Interviewer: What is the target, and where does the binder sit on it?

Designer: It is a DUF3331 domain-containing protein from Burkholderiaceae, possibly just one domain of it. A 94-residue minibinder lies against several of its strands and the neighboring loops. All structures and binding outcomes here come from computer prediction, not measurement.

Interviewer: The target sequence is: MTRRGASCGRDVKPPLAARSPHLKVSLIERTTSSTVTIAWRDPTSCFYGAQIWRAANAKVSGVCALSGQRIRRGDRIFHPHRSKPAPVNARAMILESALNEIEPLQTCLV

The starting binder is: MEYELFMNFTAKKMDEKFVNEERARSRREIKRLDPNNKKLLLQMGYEKKPDGFVVNYYALIENKKALEKHGKLFKKRMESKGLKFISMEVEPFQ

Backbone model:
């Protein structure tokens, strides 16, 4: 067993029970200070390749879809922009701090 | 003023390559229909269902007429590729 590439010793909180274990969430682009583009890939249920997410204060507690960290009411988060009908992940949240820790997959395509 | 377009379709087959390619085509089409547009947001995705997929599409631009024309063209393009149309809505962005 190898421990190479692991910067960890930290525990990863399990996702909520309704969440797919193969969910992959990626930051595609930081479009403005208050909007980001997220790729949401759940092989068992859905694919959103360029989903707009908007900054807000969390209105409920939950779990960050990117990091697995706990979200408390009032935390700075991003959540999916409205859609009709609502996307499968309409209630998902990502901590702003978690997004600040990673690089976008593509920095500029325009 | 910005306007939002929401469209939905069903499909028997769907994958990420299709979604990425069709989103790129839509970007080029909107640029042609509204060359002076300064803001363009596009989303396209799908949800798995027991007997196929639901495909969802979203666009936001600052030109209502161009957006409505794009919606009609996009509907035709998706239907020509075998998707079944469900709905289209255009509304002001709040």
């Amino acid at each position: 067993m190898t421990r190479r590439g692991a910067s960890c010793g930290r525990d990863v909180k399990p996702p909520l029970a309704a969440r797919s274990p193969h969910l992959k969430v990626s930051l595609i682009e930081r479009t403005t200070s208050s909007t980001v583009t997220i790729a949401w890939r759940d092989p068992t249920s859905c694919f959103y390749g360029a989903q707009i997410w908007r900054a807000a204060n969390a209105k409920v507690s939950g779990v960050c879809a990117l990091s697995g960290q706990r979200i408390r009411r009032g935390d700075r988060i991003f959540h999916p922009h409205r859609s009709k009908p609502a996307p499968v992940n309409a209630r998902a949240m990502i901590l702003e701090s978690a997004l600040n820790e990673i690089e976008p997959l593509q920095t500029c395509l325009v | 003023m910005e306007y939002e377009l929401f469209m939905n379709f069903t499909a028997k087959k769907m994958d990420e390559k299709f979604v990425n390619e069709e989103r790129a085509r839509s970007r080029r089409e909107i640029k042609r229909l509204d060359p002076n547009n300064k803001k363009l947001l596009l989303q396209m995705g799908y949800e798995k269902k027991p007997d196929g997929f639901v495909v969802n599409y979203y666009a936001l631009i600052e030109n209502k007429k161009a957006l409505e024309k794009h919606g009609k063209l996009f509907k035709k393009r998706m239907e020509s590729k075998g998707l079944k149309f469900i709905s289209m809505e255009v509304e002001p962005f709040q």

Each variant is compared with its parent, the best design so far. Does changing binder Glu47 to Trp make it a weaker binder?

Designer: Yes, it is predicted to be weaker. Glu47, on the second strand, hydrogen-bonds to target Tyr48 and rests against Val88. Tryptophan touches target Val88 and Cys46 but gives up the hydrogen bond, apparently a poor trade. Glu47 stays.

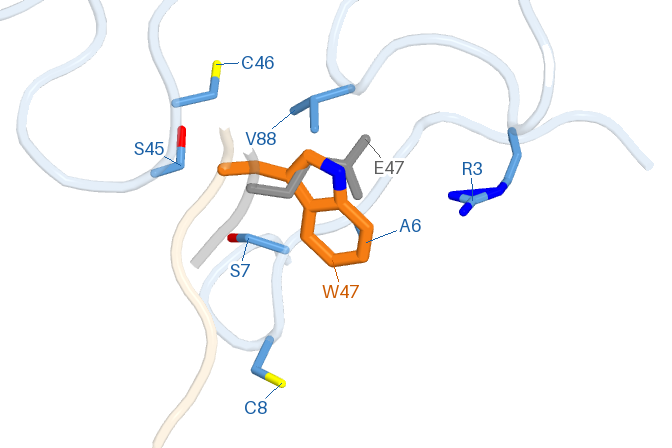
Glu47 to Trp, with the old side chain in gray, the new one in orange, and target residues including Ser45, Cys46 and Val88 in blue. The close-ups each come from a single predicted structure, whose polar contacts are dashed; the text counts only contacts that most of the models share.

Interviewer: Would Phe93 to Glu hurt the binder's grip?

Designer: No, it is expected to improve it. In a loop near the binder's end, Phe93 leans on target His81. Glutamate instead forms a salt bridge with target Arg54, which suggests that pairing charges is worth more here than the ring contact. This variant becomes the parent.

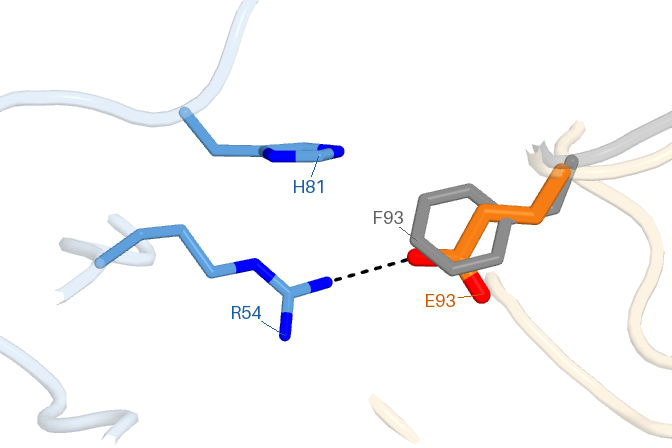
Phe93 to Glu, with target Arg54 and His81.

Interviewer: How does Phe6 to Asn stack up against that parent?

Designer: Roughly level in predicted binding. Phe6, on the binder's first strand, covers target Ser83 and Lys84. Asparagine still touches Lys84 and hydrogen-bonds to its backbone, while binder Glu4 loses its bond to target His81. The gains and losses may cancel, and the change is not kept.

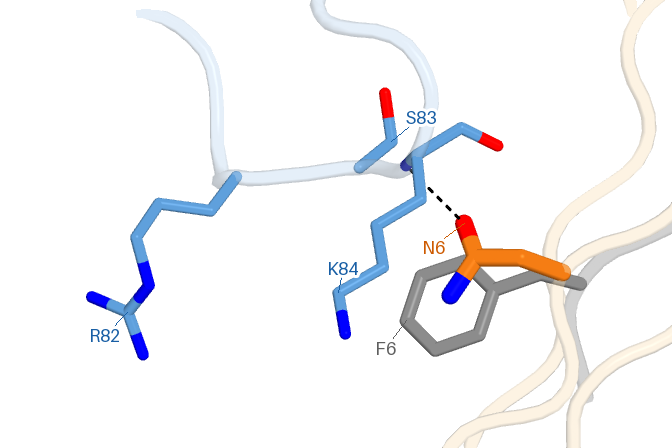
Phe6 to Asn, with target Arg82, Ser83 and Lys84.

Interviewer: In short, what is the expected effect of Glu16 to Gln?

Designer: It is expected to diminish binding. Glu16, on the binder's first helix, lies against target Arg41 and Phe47 and forms a salt bridge with the arginine. Neutral glutamine only grazes target Gly49, and binder Val19 also loses touch with Phe47. The charge probably helps hold this part of the helix in place, so Glu16 remains.

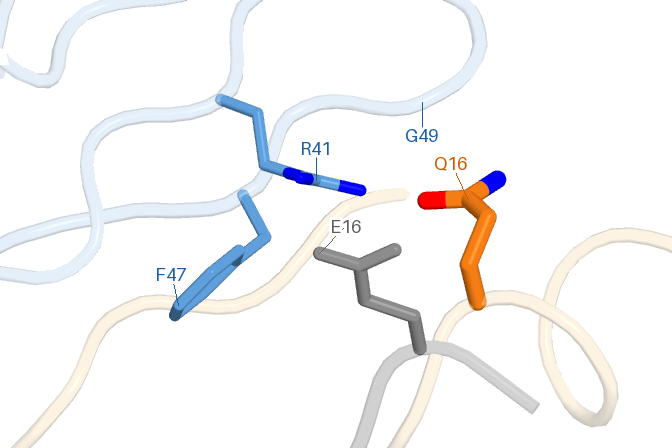
Glu16 to Gln, with target Arg41, Phe47 and Gly49.

Interviewer: Is Asn8 to Met expected to increase affinity?

Designer: No, a large decrease is expected. Asn8, on the binder's first strand, hydrogen-bonds to the backbone of target Lys84. Methionine touches target Pro85 instead, and that nonpolar contact seems a poor substitute for the amide's bond. Asn8 stays.

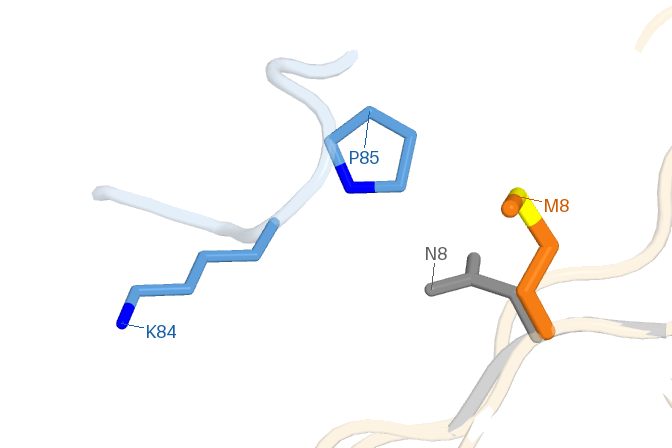
Asn8 to Met, with target Lys84 and Pro85.

Interviewer: Does Tyr46 to Leu weaken binding?

Designer: Yes, in the prediction, so it is not kept. Tyr46, on the binder's second strand, pairs backbone to backbone with target Phe47 and also nestles against it. Leucine preserves both interactions, so the contacts do not explain the drop.

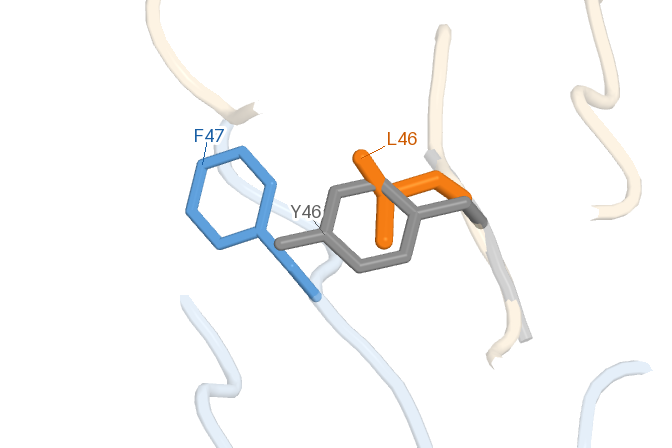
Tyr46 to Leu, with target Phe47.

Interviewer: Would Tyr46 to Thr loosen the binder's hold?

Designer: Yes, modelled binding weakens. The backbone bond with target Phe47 survives, but the side-chain packing disappears. Threonine suits strands, yet may be too short to reach that residue. Lost packing cannot be the whole story at this position, since leucine keeps it and also falls behind. Tyrosine stays.

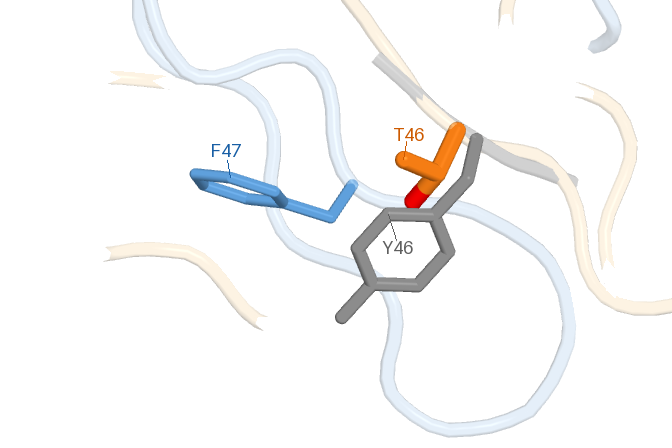
Tyr46 to Thr, with target Phe47.

Interviewer: How does Asp15 to Ser, together with Asn56 to Pro, compare with the parent?

Designer: It comes out ahead in predicted binding. Binder position 15, in a loop, has no lasting contact with the target as either residue. Position 56, on the third strand, just brushes target Tyr48 before and after. The contacts offer no explanation, and neither change can be credited alone. Both are carried forward.

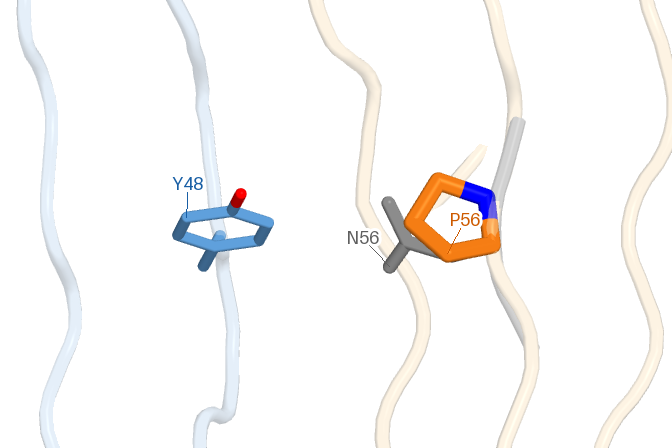
Asn56 to Pro, with target Tyr48.

Interviewer: Briefly, what should Glu4 to Asn do to binding?

Designer: It is expected to reduce it. In this parent, Glu4 on the first strand hydrogen-bonds to target His81 and forms a salt bridge with Arg82. Asparagine holds on to neither, plausibly because it is shorter and uncharged. The parent stands.

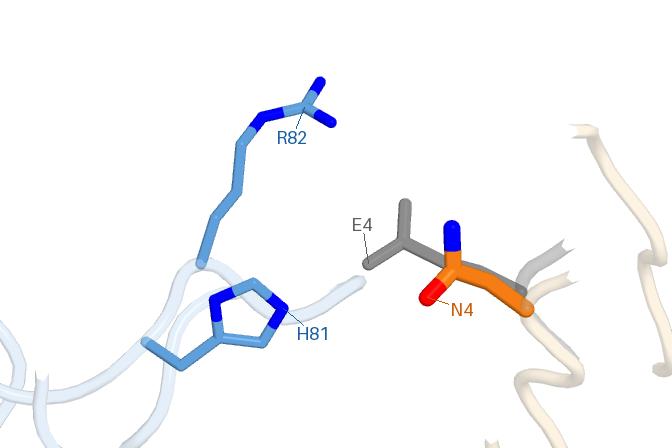
Glu4 to Asn, with target His81 and Arg82.

Interviewer: Is Glu4 to Ala expected to raise affinity?

Designer: No, a large fall is expected. Alanine likewise loses target His81 and Arg82. Binder Glu93 picks up a salt bridge with Arg82, but that apparently does not compensate. Both replacements point to a need for glutamate's reach and charge, though the contacts leave open why alanine costs more. Glu4 is retained.

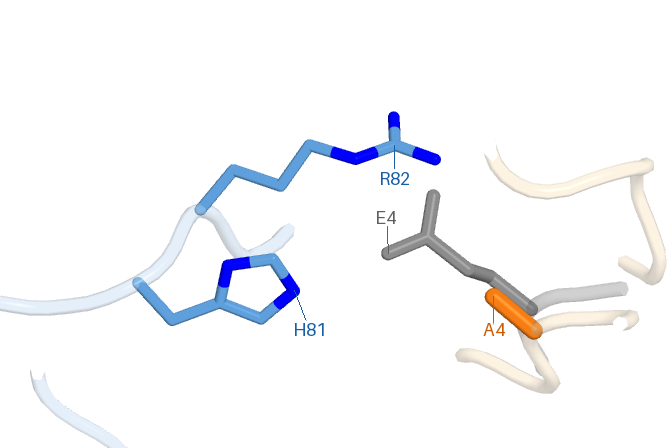
Glu4 to Ala, with target His81 and Arg82.

Interviewer: With Ser15 and Pro56 now in the parent, does Tyr46 to Leu make a weaker binder?

Designer: No, predicted binding is about unchanged. Leucine again keeps the backbone bond and the packing with target Phe47. Its cost in the earlier parent may depend on the surrounding sequence, or may reflect uncertainty in the predictions. With no gain, Tyr46 stays.

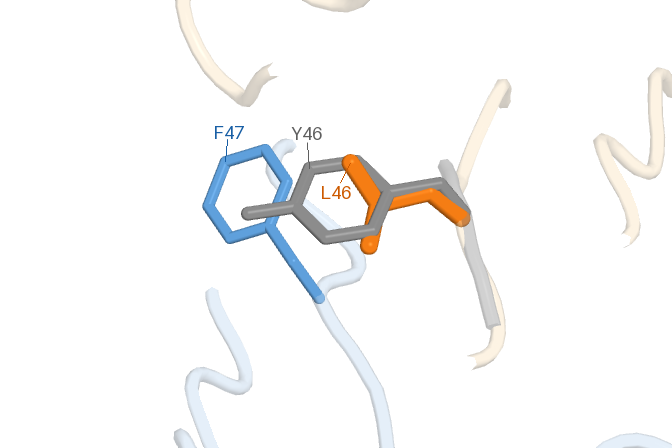
Tyr46 to Leu in the current parent, with target Phe47.

Interviewer: Would Asn8 to Trp combined with Gln43 to Arg hurt the grip?

Designer: Yes, it is predicted to weaken it greatly. In the parent, Asn8 bonds to the backbone of target Lys84, while Gln43, on the second strand, touches target Gln51 and bonds to the backbone of Ile52. The variant cannot be placed reliably on the target, so its contacts are unknown. Bulkier side chains might disrupt those bonds, but the blame cannot be divided. Neither change is kept.

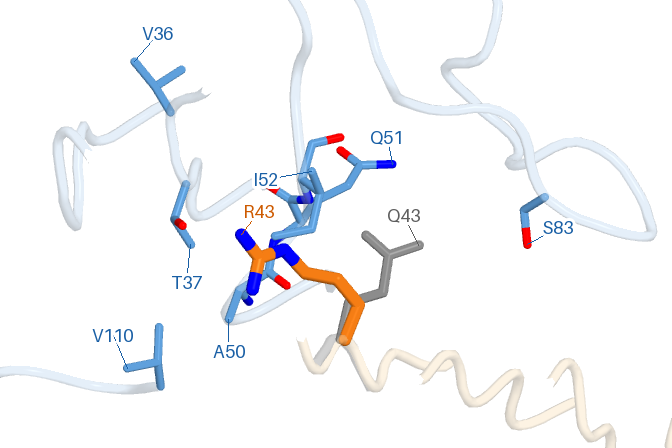
Gln43 to Arg, with the variant laid onto the earlier design's pose and target residues including Ala50, Gln51, Ile52 and Ser83.

Interviewer: Where does Arg23 to Leu stand against the parent?

Designer: Far ahead in computed binding. Arg23, on the binder's first helix, touches target Ala50, whereas leucine settles over both Gly49 and Ala50. Binder Leu41 also gains contact with target Thr31 and Thr35, and binder Gln43 with Ala50. Glycine and alanine offer no charge to pair with arginine, so a compact nonpolar side chain probably lets the surfaces fit more closely. This becomes the parent.

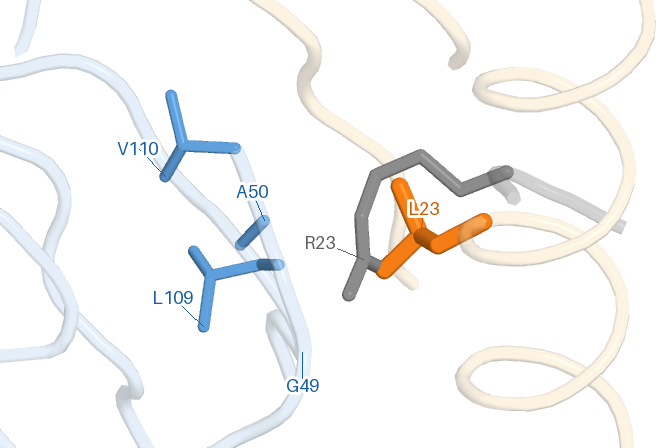
Arg23 to Leu, with target Gly49, Ala50, Leu109 and Val110.

Interviewer: What effect is expected from Glu91 to Asp?

Designer: Essentially none on predicted binding. On the binder's fourth strand, either acid forms a salt bridge with target Lys84, and in the variant binder Glu89 also presses against that lysine. Its flexible side chain can presumably accommodate the shorter partner. The parent keeps Glu91.

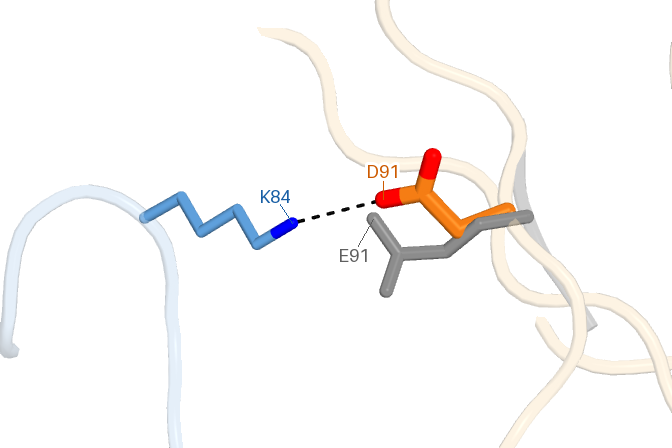
Glu91 to Asp, with target Lys84.

Interviewer: Should Val19 to Arg increase affinity?

Designer: No, a large decrease is predicted. Val19, on the binder's first helix, sits against target Phe47. Arginine instead brings a positive charge close to target Arg41. Binder Glu16 loses its contact with Phe47, and binder Leu23 comes away from target Gly49 and Ala50. Repulsion and bulk likely disturb the helix's fit, which a new contact between binder Glu47 and target Cys46 does not offset. Valine stays.

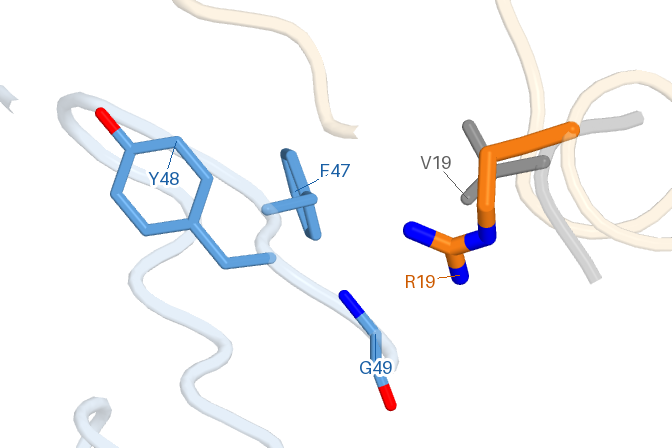
Val19 to Arg, with target Phe47, Tyr48 and Gly49.

Interviewer: Does Arg28 to Lys, along with Gln43 to Ser, weaken the binder?

Designer: No, modelled binding holds about steady. Binder position 28, on the first helix, makes no persistent target contact either way. In this parent, Gln43 touches target Ala50 and Gln51 and hydrogen-bonds to Ser83 and the backbone of Ile52. Serine keeps only the Ile52 bond. That may be the interaction that matters most there, although the paired changes prevent a firm conclusion. Neither is carried forward.

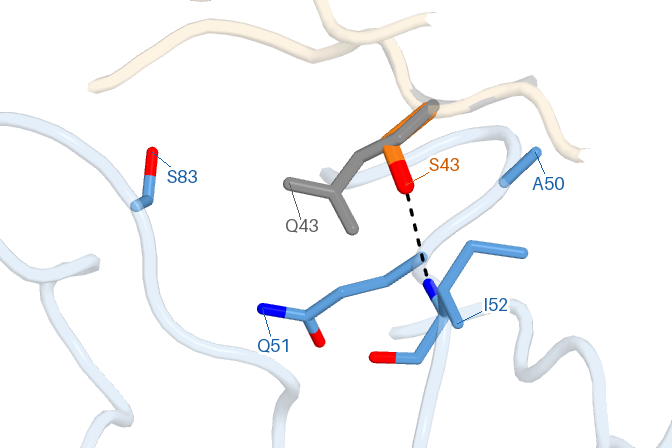
Gln43 to Ser, with target Ala50, Gln51, Ile52 and Ser83.

Interviewer: Which design is best overall?

Designer: The one carrying Phe93 to Glu, Asp15 to Ser, Asn56 to Pro and Arg23 to Leu. It is predicted to bind far better than the start, and its interface is modelled with confidence.

Its sequence is: MEYELFMNFTAKKMSEKFVNEELARSRREIKRLDPNNKKLLLQMGYEKKPDGFVVPYYALIENKKALEKHGKLFKKRMESKGLKFISMEVEPEQ

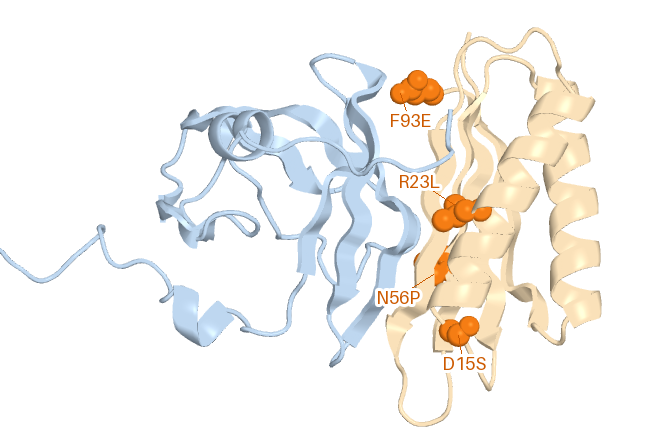
The whole final complex, with the target in pale blue, the binder in pale orange, and side chains that differ from the start as orange spheres.

Interviewer: So what does this target want from a binder?

Designer: The predictions favor a strand that pairs with the target's backbone: binder Met44 with target Gly49 and Ala50, binder Tyr46 with target Phe47, and binder Lys48 with target Ser45. Along that binder strand, tyrosine is the safest residue tried at 46, and Glu47, bonding to target Tyr48, is preferred to tryptophan. Position 43 seems to suit a polar side chain that reaches the backbone of target Ile52.

On the binder's helix, they favor an acid at 16 for target Arg41, valine at 19 against target Phe47, and leucine at 23 over target Gly49 and Ala50. Elsewhere, they favor binder Asn8 bonded to the target's backbone, Glu4 beside target His81, Glu93 opposite target Arg54, and either acid at 91 facing target Lys84. Binder position 6 accepts phenylalanine or asparagine, and Ser15 and Pro56 are favored together for reasons the contacts do not show.

They argue against arginine at binder positions 19 and 23, against removing the charge at 4 or 16, and against trading the hydrogen bonds at 8 and 47 for nonpolar bulk.